The target is a cucumisin-like protein from rosids.

Target sequence: MRSGILTSKSAGNSGPNSYTMKTVAPWYISGAATTVDRKFYTNLQLGNGQIIHGISVNTFSPTQNDYPLIYGGDVPAPGFNSSTSCDPTTIISKNYEEIDLETPYIAPFSSRGPNKVTSDILKPDIAAPGVDLLASWSPLSPISGVKGDLRLSIFNVVSGTSMACAHVTAAAVYLKSFHPGWSPAALKSALMTTATPLNPALNEDAEFAYGAGQINPWKAVYPGLVYDVGPNDYINFLCGQGYSAALLRIITGDNNTCTSSANARSVFNLNLPSFALSTVKSQDKDVTFGRTVTNVGLARSTYRAIVSNYSSSLNIEVVPDVLTFTSLGQRPSFTLRIQGTINADLVSFSLTWDDGTHQARSPVVVYAP

Starting minibinder: MKVIFSNGEFSEETKEFIREYGKEKIIEAAEKLKEKAKKNGIAGALFQHNDKLFMLVFIYRPDDDSLFALPVKFS

This is the structural model for those sequences.
């Protein structure tokens, strides 16, 4: 958090049930595991009673939590320091099995939101490949001892949210090499706002399964806008959650006090690139999120807010709905107001800031526990 | 498709992995993953070498149709 290091965490391997996320701190980037070229069946019963027999893949024999992803000083360019790590994970090794006719979806074992610690913070943050990855074993000196025969490498497949975590870490390092001055929050924002959303019809739990969607590092290098968060903003958030000054010092390593305004402490004003609102079905809500974006795109640009379609009795208002920039590093603010009721367990949509070249997309979820 | 390796400083363990596993085998893994990387923007391969785990993440760059290879050490 305070060291300027973005920490990548796996979502965890405790899915498919709701509320199984363990890595929920807002200063982490938590990655869910996607399939990218495979699907898994056991017996799938259709609505007409027909059963389709599939191939079941043993995804786990785990005895451990998430495997730590340690970035040991590998950098793309001179002067770039290692800045990311992942929590422990479990690695599952399997024989390779072919077959994939489907687009990416979230693995059943990948942990799910909602966030049980802070209900108005979306988790997981993002998704990345984590199922049936190519794995190669090169036993100690077998190729060096075999003249001309090179068939000693063994390819298998492995799965785990730690593999997703490794992809997120690599992407963050890639971005940092282009932007050595970017904060951890700017890197997280760039990765999240340029992610490709998954299809909610194919992914039970929608954003609670995949967050902002599948990582796209090439687009993330030039996100146009970032939602930056400083250490003081996280401290103010923790003060609003009732953390004592003593506990804050343990968490941050600094001598902090809770002297900020009520607005600065509000979860709705923590400058995250995602929006989550917990409510009760049929209860009238009226909540305003405050956000500030930083122009890292074109010095002169105009962004227009685009709110995606949603199927509920909500009124969504973005003010202002146009942001005009005359230089890099400008930091205008806007509000997102969510007003009304829901009758479903989850209403999901997005807010996109679009300047014709860049699209900064934020997932928005309104849900009833 | 060409594979671009980072020109930054690697840890000694990562340098040893690249040297011992061989640049040609890493490029072979990239060839096996290139279609996934083009489709999804990113793909990875896990390598076990000397009881240590290394992951190579390949990031697709559309501008020059290349894969940028980035090592991530697990252990």

All structures and outcomes here are computed predictions, not laboratory measurements.

## Round 1

Binder Ile59 and Phe68 both rest on target Tyr174, and Ile59 also meets target Pro217. Is Ile59 to Leu with Phe68 to Ile an upgrade over the starting template?

Prediction: No, it's a downgrade, and the template stays. Both positions keep their partners, and binder Lys36 gains a hydrogen bond, so the contacts don't explain the loss.

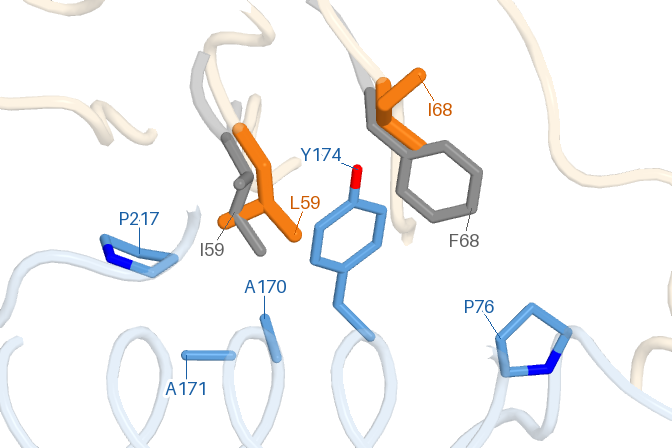
Ile59 to Leu and Phe68 to Ile near target Tyr174 and Pro217, with old side chains gray, new ones orange and target residues blue. The close-ups each come from a single predicted structure, whose polar contacts are dashed; some don't hold up in repeat predictions, and the text doesn't count them.

## Round 2

Binder Lys36 salt-bridges target Asp37, while binder Asn40 touches target Val36. Should Lys36 to Glu with Asn40 to Arg leave binding intact, or change it?

Prediction: Modelled binding stays roughly intact, and neither replacement is kept. Glu36 pairs with target Arg38, and Arg40 with target Asp37, perhaps compensating for the original bridge.

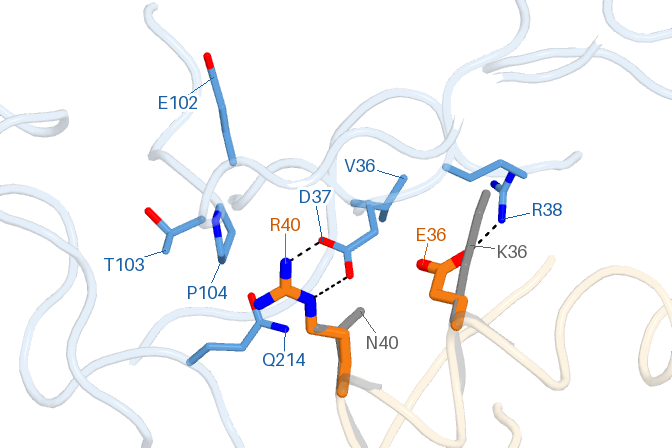
Lys36 to Glu and Asn40 to Arg near target Val36, Asp37 and Arg38.

## Round 3

Binder Asn50 grazes target Leu140, binder Arg61 target Tyr174 and Trp218, and binder Asp63 that same tryptophan. What is the effect of Asn50 to Gln, Arg61 to Lys and Asp63 to Leu?

Prediction: Unfavourable: computed binding suffers, and the template stands. Only Lys61's light touch on target Tyr174 remains, so these faint contacts may matter collectively.

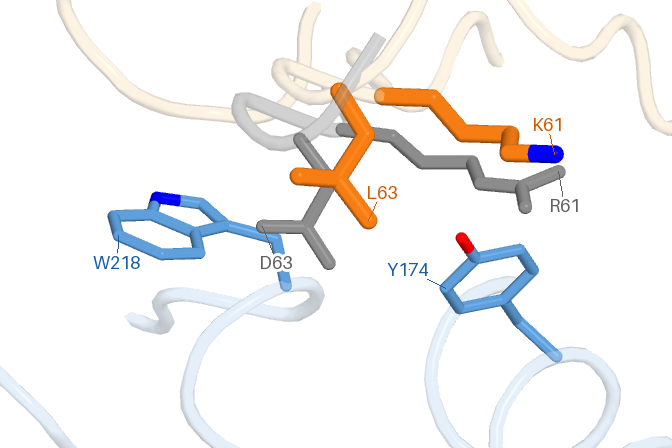
Arg61 to Lys and Asp63 to Leu near target Tyr174 and Trp218.

## Round 4

On the binder's strands, Leu53 lacks a lasting partner, while Leu70 meets target Pro76, Ala170 and Val173. How do Leu53 to Lys and Leu70 to Val alter the interaction?

Prediction: The modelled interaction is enhanced, making this the template. The binder shifts, Lys53 stays free, and Val70 retains target Ala170 and Val173. Binder Glu28 reaches target Phe155, and binder Val72 target Thr169. The smaller valine may fit the target helix better, though neither replacement is tested alone.

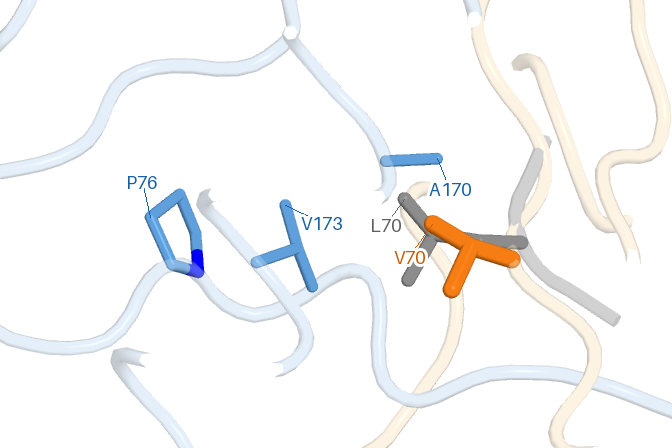
Leu70 to Val near target Pro76, Ala170 and Val173.

## Round 5

Binder Leu46 lies against target Ala135, Trp137 and Val158. Binder Tyr60 skims target Trp218, and binder Arg61 contacts target Tyr174 and Trp218. Are Leu46 to Tyr, Tyr60 to Gln and Arg61 to Met an upgrade?

Prediction: No, it's a sideways move, and the template holds. Tyr46 trades target Trp137 for Met163, Gln60's backbone bonds to target Tyr174, and Met61 finds target Phe178. Position 46 keeps its backbone hydrogen bonds, which may explain the tolerance.

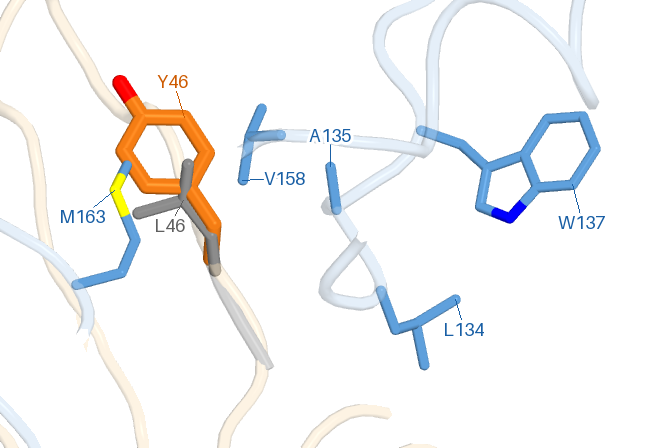
Leu46 to Tyr near target Ala135, Trp137, Val158 and Met163.

## Round 6

Binder Tyr21 has no stable contact. Binder Ile42 sits among target Pro129, His167, Ile215 and Pro217, and binder Phe74 against target Ser162, Met163 and Ala166. Should Tyr21 to Leu, Ile42 to Ser and Phe74 to Leu leave binding intact, or change it?

Prediction: Computed binding changes for the better, and all three enter the template. The binder docks differently: Leu21 meets target Trp137, Ser42 hydrogen-bonds to target His167, and Leu74 only brushes the old partners. The new hydrophobic contact and hydrogen bond may both help, but credit cannot be divided.

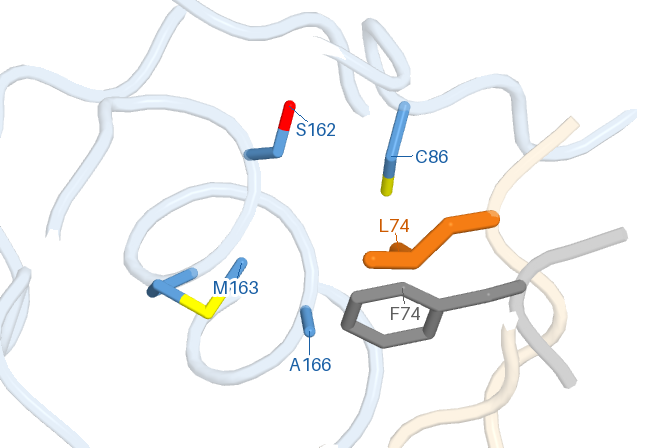
Phe74 to Leu near target Cys86, Ser162, Met163 and Ala166.

## Round 7

Lys73, on the binder's fourth strand, makes no consistent target contact. What is the effect of Lys73 to Glu?

Prediction: Neutral: expected binding is essentially unaltered, and lysine stays. Glu73 touches target Ser83, and binder Ser75 bonds to target Cys86, but these loop contacts apparently add little.

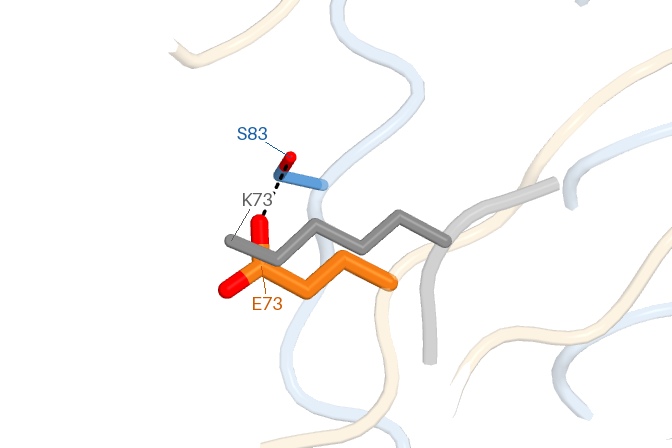
Lys73 to Glu near target Ser83.

## Round 8

Binder Lys36 hydrogen-bonds to target Val131's backbone. Binder Ser6 grazes target Val173, and binder Ala45 target Leu133 and Ala135. How do Ser6 to Glu, Lys36 to Arg and Ala45 to Arg alter the interaction?

Prediction: The modelled interaction is diminished, and the template remains. Arg36 salt-bridges target Asp132, while Glu6 and Arg45 settle on target Val173 and Ala135 respectively. However, the binder's second helix loses target Leu133, Leu152 and Ile154, possibly outweighing those gains.

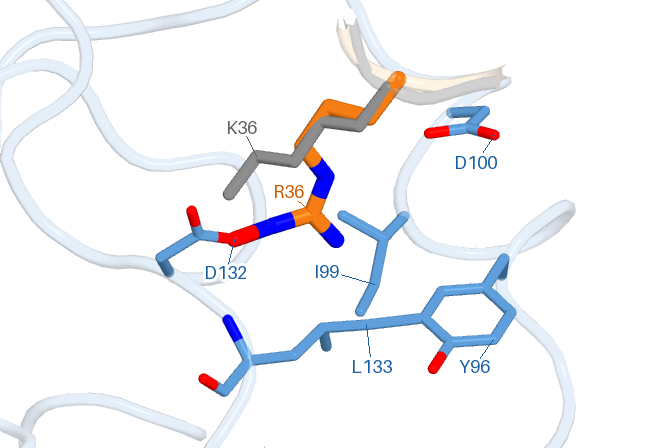
Lys36 to Arg near target Asp132 and Leu133, with the old binder overlaid on the new pose.

## Round 9

Binder Gly44 bonds through its backbone to target Asp132 and Leu133. Binder Glu28 touches target Leu152, and binder Pro62 target Trp218. Are Glu28 to Met, Gly44 to Asn and Pro62 to Val an upgrade?

Prediction: No, it's a large downgrade, and all are discarded. Met28 moves to target Leu150, and Val62 keeps target Trp218. Asn44 adds hydrogen bonds, including one to target His167, yet contacts with target Val131, Ile154 and Val158 are lost elsewhere. A side chain at this strand pairing may displace the binder.

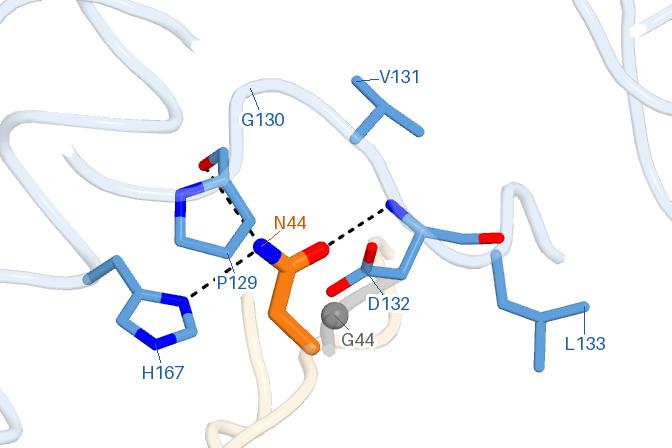
Gly44 to Asn near target Pro129, Asp132, Leu133 and His167.

## Round 10

Binder Ser6 skims target Val173, binder Phe17 leans on target Trp137, and binder Gly44 pairs with the target strand. Should Ser6 to Phe, Phe17 to Ile and Gly44 to His leave binding intact, or change it?

Prediction: Expected binding changes greatly for the worse, so the template stays. Phe6 contacts target Val173, but Ile17 disengages. His44 reaches target Met163 and His167 while losing its backbone bonds. Crowding at position 44 is again plausible, as is a cost from the missing aromatic contact.

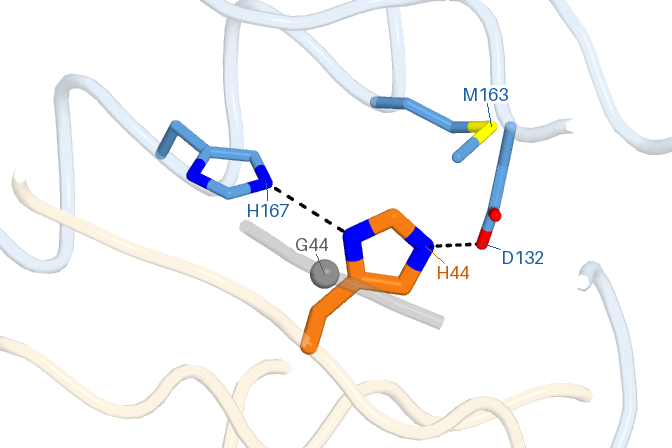
Gly44 to His near target Asp132, Met163 and His167.

## Round 11

Binder Val70 covers target Ala170 and Val173, and binder Val72 target Ala166 and Thr169. What is the effect of Val70 to Leu with Val72 to Thr?

Prediction: Strongly unfavourable: computed binding suffers badly, and both valines stay. Leu70 keeps the same partners, while Thr72 only brushes target Ser82 and Ala166. A hydroxyl may suit this largely nonpolar helix face poorly, and leucine's bulk may contribute.

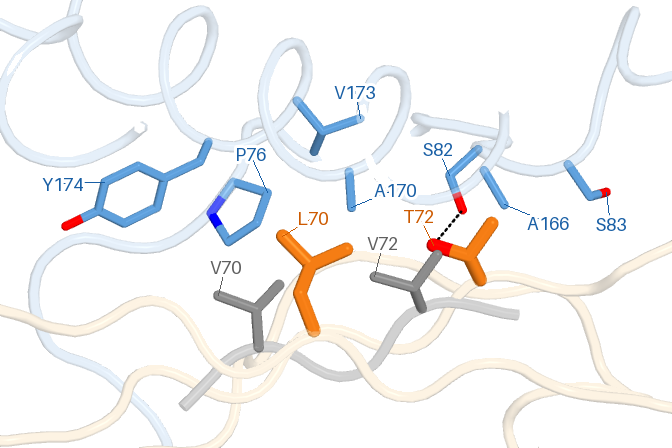
Val70 to Leu and Val72 to Thr near target Ser82, Ala166, Ala170 and Val173.

## Round 12

Binder Lys25 lies along target Leu150, Arg151 and Leu152, hydrogen-bonding to that loop's backbone. Binder Ala43 lightly touches target Asp132 and His167. How do Lys25 to Glu and Ala43 to Asn alter the interaction?

Prediction: The modelled interaction is sharply diminished, and the template holds. Asn43 keeps the same faint contacts, but Glu25 detaches, and its helix loses target Leu133, Leu152 and Ile154. Glutamate cannot donate lysine's hydrogen bond, which may loosen the helix.

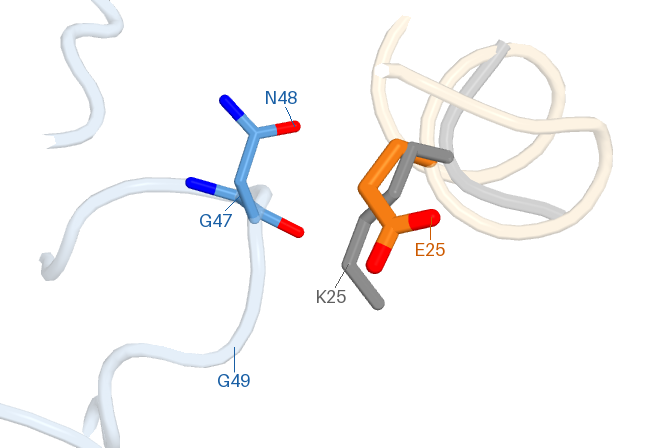
Lys25 to Glu with target Gly47, Asn48 and Gly49, the old binder overlaid on the new pose.

## Round 13

Lys39, on the binder's second helix, just reaches target Leu101. Is Lys39 to Ala an upgrade over the template?

Prediction: Yes, it's an upgrade, and it is kept. The binder shifts, and Ala39 nestles against target Phe40. Binder Leu74 gains target Pro88, and binder Ser75 bonds to target Cys86. A small nonpolar side chain probably allows a closer approach to the aromatic ring.

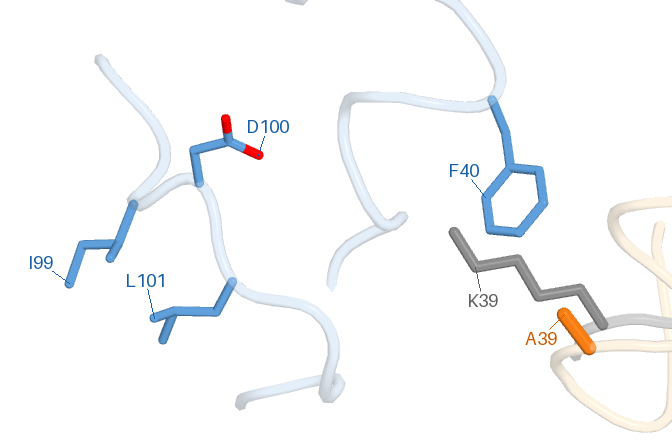
Lys39 to Ala near target Phe40 and Leu101.

## What the target wants

The best design overall: MKVIFSNGEFSEETKEFIRELGKEKIIEAAEKLKEKAKANGSAGALFQHNDKKFMLVFIYRPDDDSLFAVPVKLS

It carries Tyr21 to Leu, Lys39 to Ala, Ile42 to Ser, Leu53 to Lys, Leu70 to Val and Phe74 to Leu. Its predicted binding is far better than the starting design's, with a confidently modelled interface.

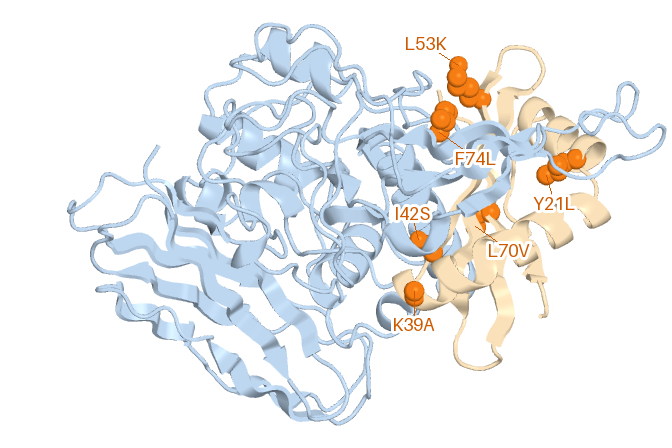
The final complex, with the target pale blue, the binder pale orange and replaced side chains as orange spheres.

The predictions favour backbone pairing of binder Gly44 and Leu46 with the target strand around Leu133. They also favour nonpolar binder residues (Met55, Val57, Ile59, Phe68, Val70 and Val72) along the target helix from Met163 to Tyr174. Binder Phe17 and Leu21 cover target Trp137, and the small binder Ala39 suits target Phe40. Polar side chains fit where they have partners: binder Ser42 with target His167, and binder Lys25 with target Leu150's backbone.

The predictions disfavour designs with bulk at binder position 44, an acid at 25 or a polar residue at 72, even when contacts appear elsewhere. These warnings are inferred from combined replacements; only Lys39 to Ala shows a predicted benefit in isolation.